Target, a toxin: MIKNKSIRYSFKKNEFLKEQRDISFEDVILALESGKLLDDIEHPNKEKYPNQNIFIILIEIKDYVYLVPYVEDDTSIFLKTIIPSRQMNKKYNKGVSK

Starting binder, a nanobody (VHH) of 121 residues: QVQLVESGGGLVQAGGSLRLSCTASGYTGTFSLMAWYRQAPGKERELVAAITKRGVAVYADSVKGRFTISRDNTKNTVSLQMDSLKPEDTAVYYCNARITNLSTGEVYDFWGQGTQVTVSS

A model of the two together, with the target as the first chain:
């Protein structure tokens, strides 16, 4: 539970992510619960993605930083996808925080 | 110039409580994330808790259920309520504030000077 809201996602998208990218929304949830949230920002492309936000997270089993676009309503957070970010990985992963 | 000032540290007996507070000055916007880190002698600095301007809070496993982070975005203040303190929580606690700009790839981190928390048995 994040902000006392349920976390939701598409089962079909999760199966795609597992099969094609070896990553899952469960990995995201574990990262959030383990304190691996690096930031939470508004999507920069507001024209194409109004009202979307992005978790920036470290997925420890991948040793890599991911962007997780999501939308939010009063009761839930809906995770849209999981995108590796070379730019944010360079900034945040071990060499940036120091 | 951004400055972060911590307060509320001190000496407390095991099982006790402390409340840390940190206020940022010199910035007119709202930080996307504010956090508390700690560093014990001979150890690396570690995250304790973080909270985003949208209210998403995350915690290190070692403090879950005992510590609560909160923030007041209008005052740029972040607080850490620390309950059920243990000697292992003894460390210097540092306030952190962050801004990430995905469009430019810029990440700005600001740090306070730290406040000592000592938990005696």
């Amino acid at each position: 539970m994040i902000k006392n809201k349920s976390i939701r996602y598409s089962f079909k998208k999760n199966e795609f992510l597992k099969e094609q990218r070896d990553i899952s929304f469960e990995d995201v949830i574990l990262a959030l619960e383990s304190g691996k949230l690096l930031d939470d920002i508004e999507h920069p492309n507001k024209e194409k993605y109004p009202n979307q936000n992005i978790f920036i997270i470290l997925i420890e089993i991948k040793d890599y930083v991911y962007l997780v676009p999501y939308v939010e309503d009063d009761t839930s957070i809906f995770l849209k996808t999981i995108i590796p970010s070379r730019q944010m990985n360079k900034k945040y992963n071990k060499g940036v925080s120091k | 110039q951004v400055q972060l000032v911590e307060s509320g540290g001190g000496l407390v007996q095991a099982g006790g409580s402390l409340r840390l507070s940190c206020t940022a000055s010199g910035y007119t916007g709202t930080f996307s994330l504010m956090a508390w880190y700690r560093q014990a002698p001979g150890k690396e600095r570690e995250l304790v808790a973080a909270i985003t301007k949208r209210g998403v809070a995350v915690y290190a496993d070692s403090v879950k259920g005992r510590f609560t982070i909160s923030r007041d975005n209008t005052k740029n203040t972040v607080s850490l309520q620390m309950d059920s303190l243990k000697p292992e929580d003894t460390a210097v606690y540092y306030c952190n504030a962050r801004i990430t700009n995905l469009s430019t790839g810029e990440v700005y981190d600001f740090w306070g000077q730290g406040t000592q928390v000592t938990v005696s048995s």

The site centered on the target strand from L38 to E42, which displayed the acidic pair D39 and D40. Target I2, K3, G35 and L37 formed one flank, and a helix bearing M88, K91 and Y92 formed the other. The binder's CDR1 met the strand, while CDR2 reached from the strand to the first flank and CDR3 to the second. Residues are numbered sequentially along each chain, not by an antibody scheme. All structures and binding effects here were computed rather than measured, and they may be mistaken.

## Step 1: G55P + L102N

G55P + L102N was strongly disfavored by the calculation. In CDR3, L102 had rested against a nonpolar patch of target I41, P44, L67 and M88. Asparagine kept only I41 and added a hydrogen bond to the backbone of target E42, probably a poor exchange. In CDR2, proline lost the glycine's faint contact with target K3 and may have strained the loop, so either edit could have been responsible.

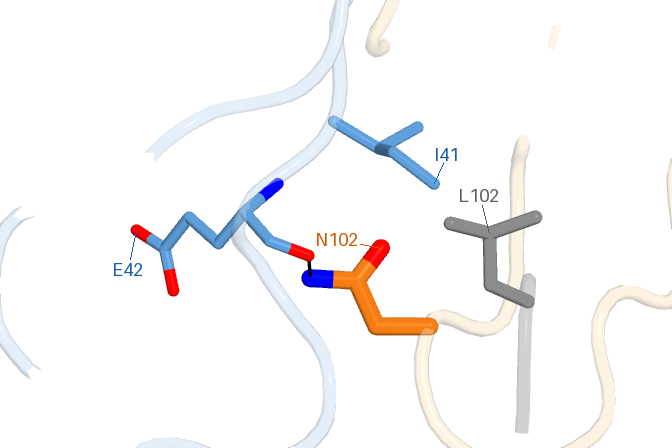
L102N beside target I41 and E42, with the old binder laid onto the new pose, the old side chain in gray, the new in orange and target residues in blue. These views use one predicted model apiece and draw its polar contacts as dashes; the text counts only contacts that most of the models share.

## Step 2: R98G + L102M

With R98G + L102M, computed binding fell sharply, and the binder could not be placed reliably. R98, in CDR3, had donated a hydrogen bond to the backbone of target L38 and lain against target Y92. Glycine could do neither, whereas methionine at least kept position 102 nonpolar. Losing the arginine was the likelier cause, although this pair could not establish it.

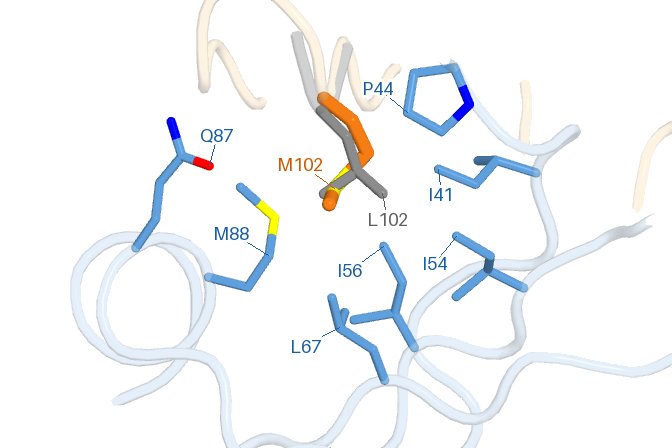
L102M with target I41, P44, L67 and M88.

## Step 3: I99R + N101D

I99R + N101D ranked higher and became the working design. Neither CDR3 position engaged the target much: 99 only grazed target D39, and 101 had no lasting contact, before or after. Nearby, binder T100 gained a backbone hydrogen bond to target D39 and binder E106 a salt bridge to target K91, while binder V107 left target M88. The benefit may have come indirectly, through the shape of the loop.

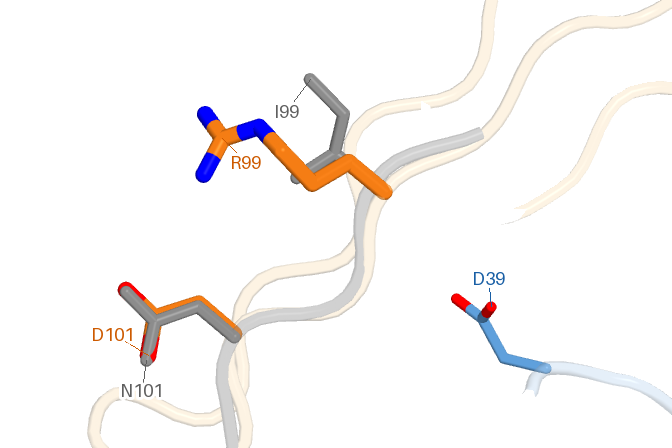
I99R + N101D near target D39.

## Step 4: R98A

R98A was predicted to be highly deleterious. Alanine reached neither the backbone of target L38 nor the ring of target Y92, and some CDR2 contacts were lost as well. This single edit exposed the importance of the arginine, whose length and hydrogen bond donors apparently let it link the target's strand and helix.

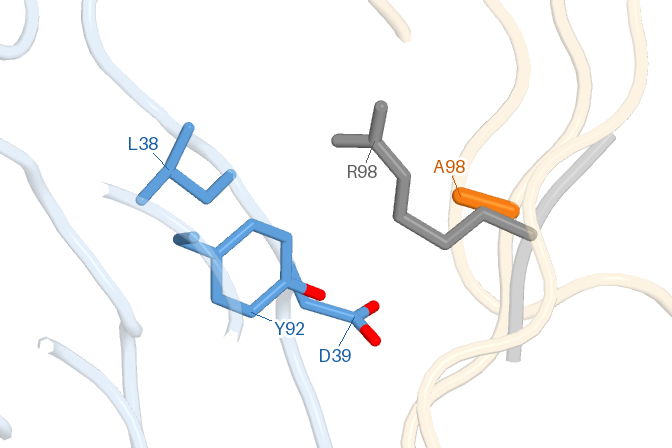
R98A with target L38, D39 and Y92.

## Step 5: T52I

The CDR2 edit T52I ranked far lower. Threonine had hydrogen-bonded to target D40; isoleucine still touched that residue but had no hydroxyl to offer. Binder R54 and V56 also lost their contacts with target K3. A larger, nonpolar group beside the carboxylate probably left it poorly satisfied and disturbed the loop.

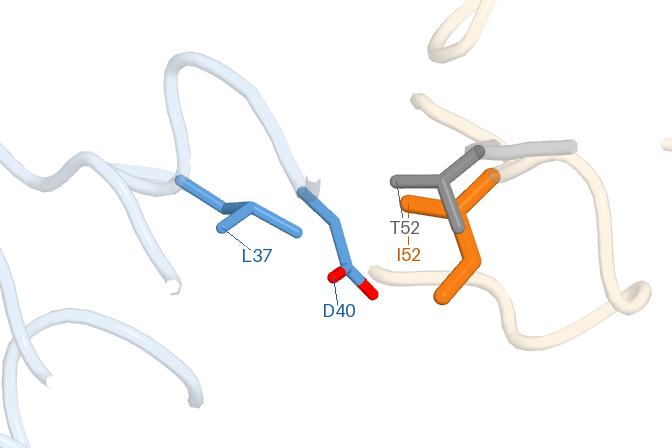
T52I with target L37 and D40.

## Step 6: L102E + S103R

Computed binding went down with L102E + S103R. Of the leucine's nonpolar partners, glutamate retained only target P44. It formed a salt bridge with target K46 but also approached the like charge of target E42. Position 103 remained at the fringe of target P44. The new ion pair seemingly failed to repay the repulsion and lost packing, though the arginine's share was unknown.

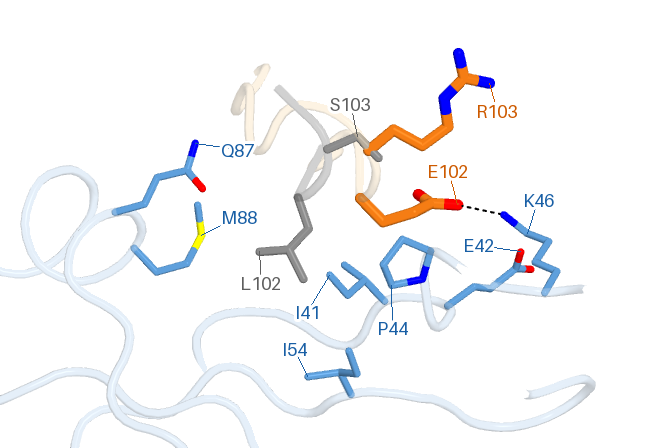
L102E + S103R with target I41, E42, P44, K46 and M88.

## Step 7: S32T + G55E

S32T + G55E was predicted to be neutral and was not carried forward. In CDR1, threonine preserved the serine's hydrogen bond to target D39 and added contact with target I41. Glutamate at 55, like glycine, only brushed target K3. Keeping a small hydroxyl-bearing residue at 32 probably explained the tolerance there.

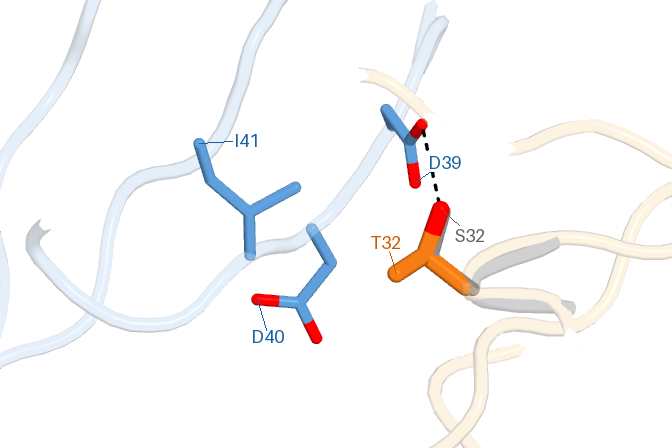
S32T with target D39, D40 and I41.

## Step 8: V56I + Y59W

The calculation favored V56I + Y59W, and both CDR2 edits entered the working design. Isoleucine kept the valine's contacts with target I2, K3 and F55, though not L37. Tryptophan, like tyrosine, skimmed target E33 to G35, and binder R98 gained contact with target D39. A larger side chain may have fitted the largely nonpolar surface around position 56 better, but the contacts did not clearly explain the gain or assign it to either edit.

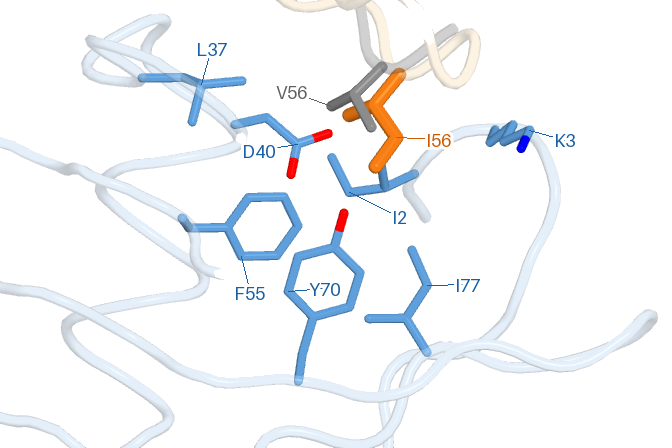
V56I with target I2, K3, L37 and F55.

## Step 9: L33F + R98I

L33F + R98I was computed to be very unfavorable, and no dependable pose emerged. In CDR1, L33 had lain against target D39. Isoleucine at 98 could not supply the arginine's hydrogen bond to the backbone of target L38. Given step 4, that loss may have sufficed, leaving the effect of phenylalanine unresolved.

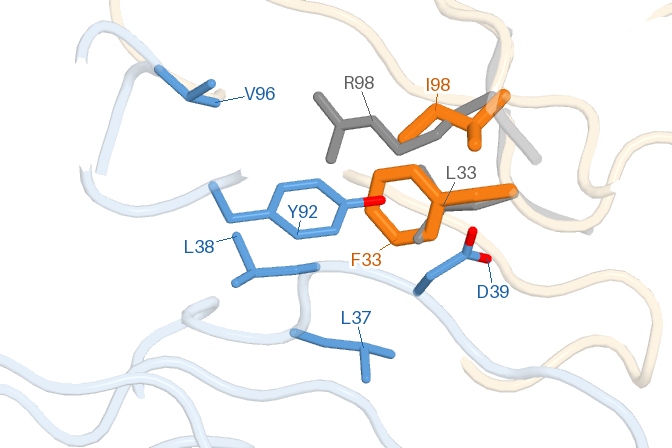
L33F + R98I laid onto the earlier design's pose, with target L37, L38, D39 and Y92.

## Step 10: S32K

S32K lowered computed binding greatly. Although lysine might seem suited to an acidic strand, it gave up the hydrogen bond to target D39 and lay against target D40 and E42 without forming a salt bridge. Binder R54 lost its contacts with target K3, N53 and Y70. The long side chain apparently did not fit where serine had.

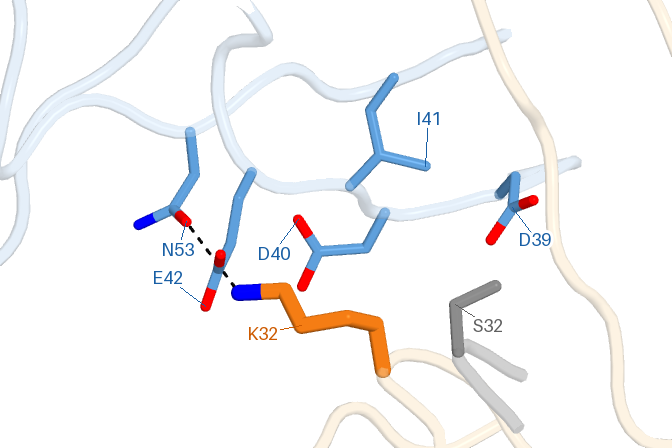
S32K with target D39, D40 and E42.

## Step 11: S32H

S32H also ranked below the working design, though less severely. Histidine touched target D39 and I41 but did not reproduce the serine's hydrogen bond, and binder L33 lost contact with target D39. Polarity alone seemed insufficient: the position appeared to need a short donor in the right place.

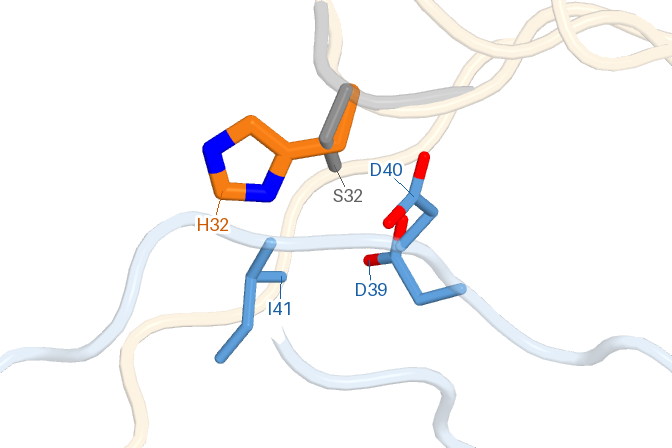
S32H with target D39, D40 and I41.

## Step 12: S32K + T100G

The calculation strongly disfavored S32K + T100G. In CDR3, T100 had hydrogen-bonded to target D39 and Y92 and nestled against target I56 and M88. Glycine kept none of this, and the binder shifted. Lysine now formed a salt bridge with target D39 but sat near the positive target K91. Because S32K alone had fared badly, the cost of T100G could not be separated.

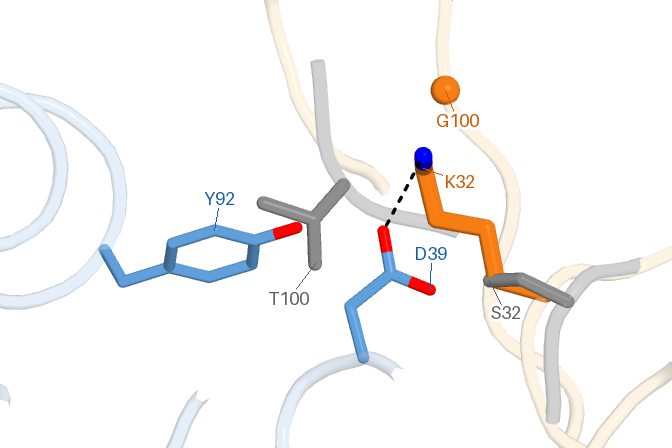
S32K + T100G with target D39 and Y92, the old binder laid onto the new pose.

## Step 13: S32D + T100F

S32D + T100F ranked much lower and left the binding mode uncertain. Both edits removed hydroxyls that had bonded to target D39. Aspartate would be expected to repel that residue, and phenylalanine could have crowded the space the threonine had occupied.

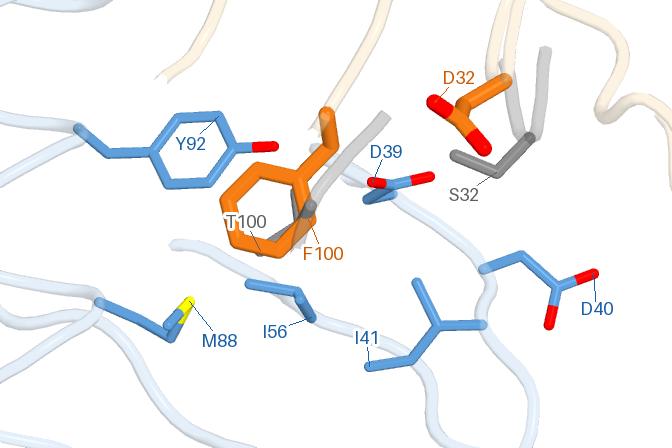
S32D + T100F with target D39, I56, M88 and Y92.

## Step 14: R98Y + T100F

Computed binding dropped steeply with R98Y + T100F, again without a credible pose. R98 and T100 had together engaged target L38, D39 and Y92. Two aromatic rings probably could not reproduce hydrogen bonds that depended on the reach and shape of the original side chains.

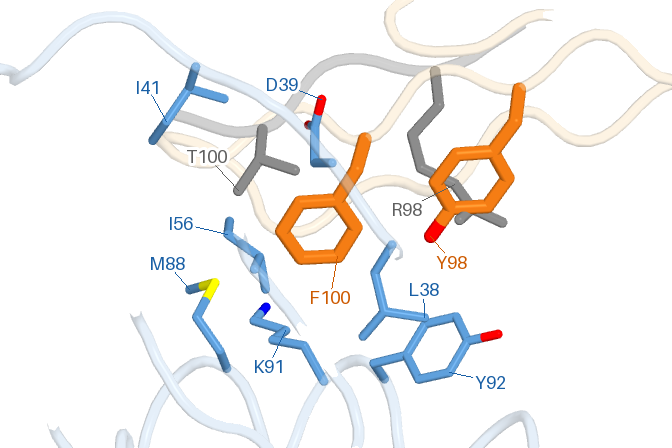
R98Y + T100F with target L38, D39 and Y92.

## Step 15: V58I

V58I, in CDR2, was computed to be unfavorable. Isoleucine touched target G35 and L37 just as valine had, and binder A57 and W59 even gained contacts with target M1. The contacts did not explain the decline, although room for an extra methylene may have been limited.

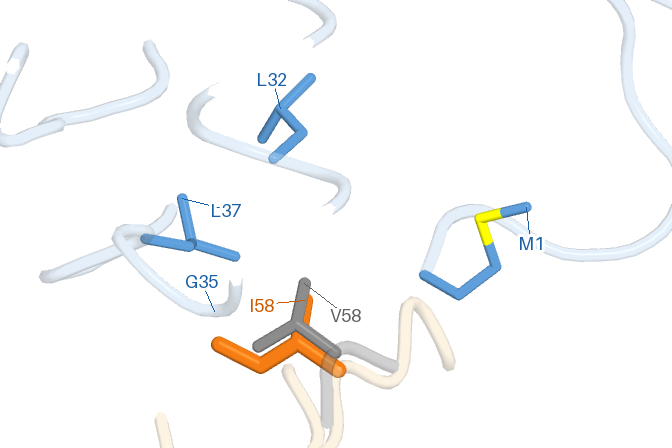
V58I with target M1, G35 and L37.

## Step 16: T52S

T52S was predicted to be beneficial and joined the working design. Serine retained the hydrogen bond and close contact with target D40. Binder L33 gained contact with target L37, and binder R54 a hydrogen bond to the backbone of target I41. Together with step 5, this suggested that the hydroxyl was useful, while removing the methyl let neighboring residues settle against the strand.

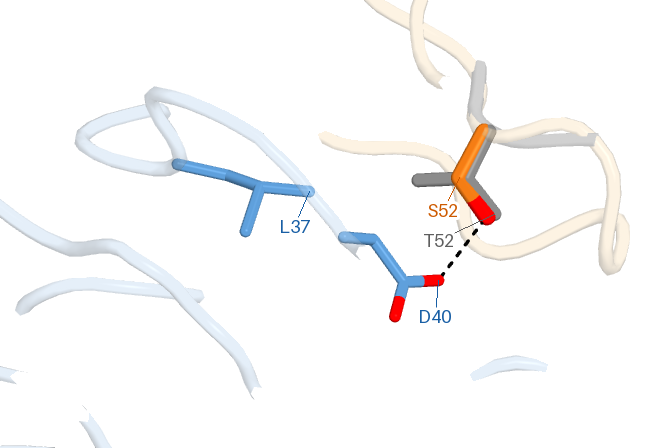
T52S with target L37 and D40.

## Step 17: L33H + R98F

L33H + R98F was heavily disfavored by the calculation, which found no trustworthy placement for the binder. Histidine replaced a leucine that now touched target L37 and D39, and phenylalanine could not hydrogen-bond to the backbone of target L38. The result matched the other replacements of R98 and revealed little about position 33.

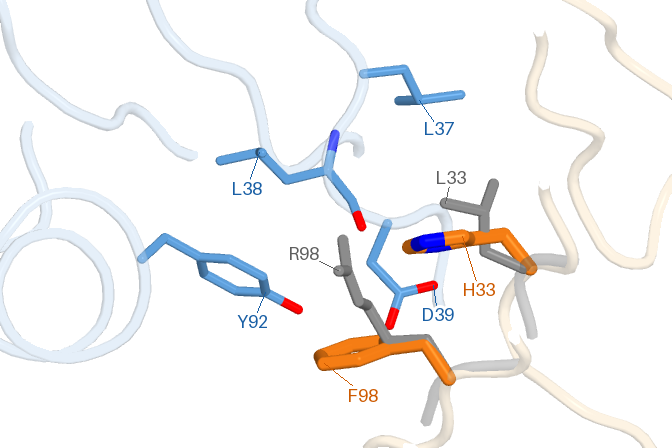
L33H + R98F laid onto the earlier design's pose, with target L37, L38, D39 and Y92.

## Step 18: T100S + V107D

T100S + V107D ranked lower. Serine kept the hydrogen bonds to target D39 and Y92 but lost contact with target I56 and M88. At 107 in CDR3, aspartate gained a salt bridge with target K91 but gave up the valine's contact with target Y92. Both edits sacrificed nonpolar packing, which probably outweighed the added ion pair.

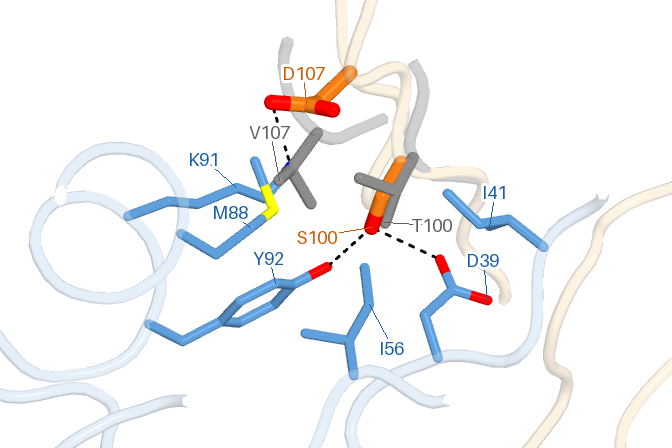
T100S + V107D with target D39, I56, M88, K91 and Y92.

## Step 19: S52R + S103T

With S52R + S103T, computed binding went down substantially. Arginine formed salt bridges with target D40 and E72 and a hydrogen bond to target Y70, but came near the positive target K5. Binder R54 lost its hold on target D40 and I41, while position 103 stayed peripheral. The bulky arginine probably displaced a well-placed neighbor, although the threonine was not tested separately.

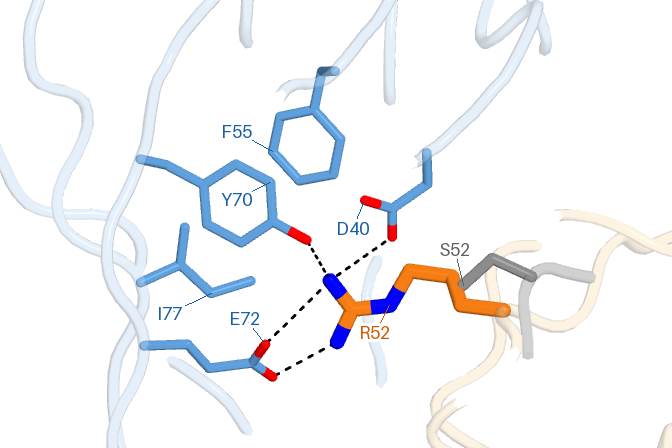
S52R with target D40, Y70 and E72.

## The final design

The best design, reached at step 16, carried T52S + V56I + Y59W + I99R + N101D. It ranked far above the start in predicted binding, and its interface was modelled with confidence.

Final sequence: QVQLVESGGGLVQAGGSLRLSCTASGYTGTFSLMAWYRQAPGKERELVAAISKRGIAVWADSVKGRFTISRDNTKNTVSLQMDSLKPEDTAVYYCNARRTDLSTGEVYDFWGQGTQVTVSS

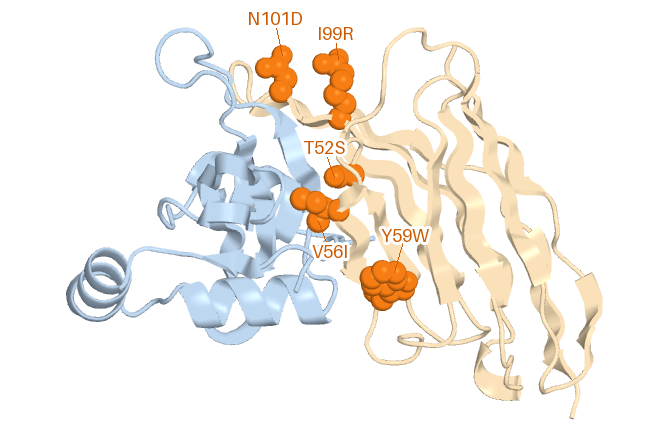
The final complex, with the target in pale blue, the binder in pale orange and side chains that differ from the start as orange spheres.

The predictions favored small hydroxyl-bearing residues facing the target's acidic pair: serine or threonine at binder position 32 for D39, and serine at 52 for D40. They favored binder R98 linking the target's L38 backbone to Y92, and binder T100 combining hydrogen bonds with nonpolar contact. Binder R54, never edited, bonded to target K3, D40, I41, N53 and Y70, while binder K53 and E106 paired with target E42 and K91.

Around this polar center, the preferred designs had aliphatic side chains: binder I56 against target I2 and F55, V58 against G35 and L37, L102 on the patch around I41, and V107 against Y92. The evidence for 56, 100, 102 and 107 came only from paired edits. The predictions argued against replacing R98, placing bulky residues at 32 or 52, enlarging V58, and trading nonpolar packing or established hydrogen bonds for new salt bridges.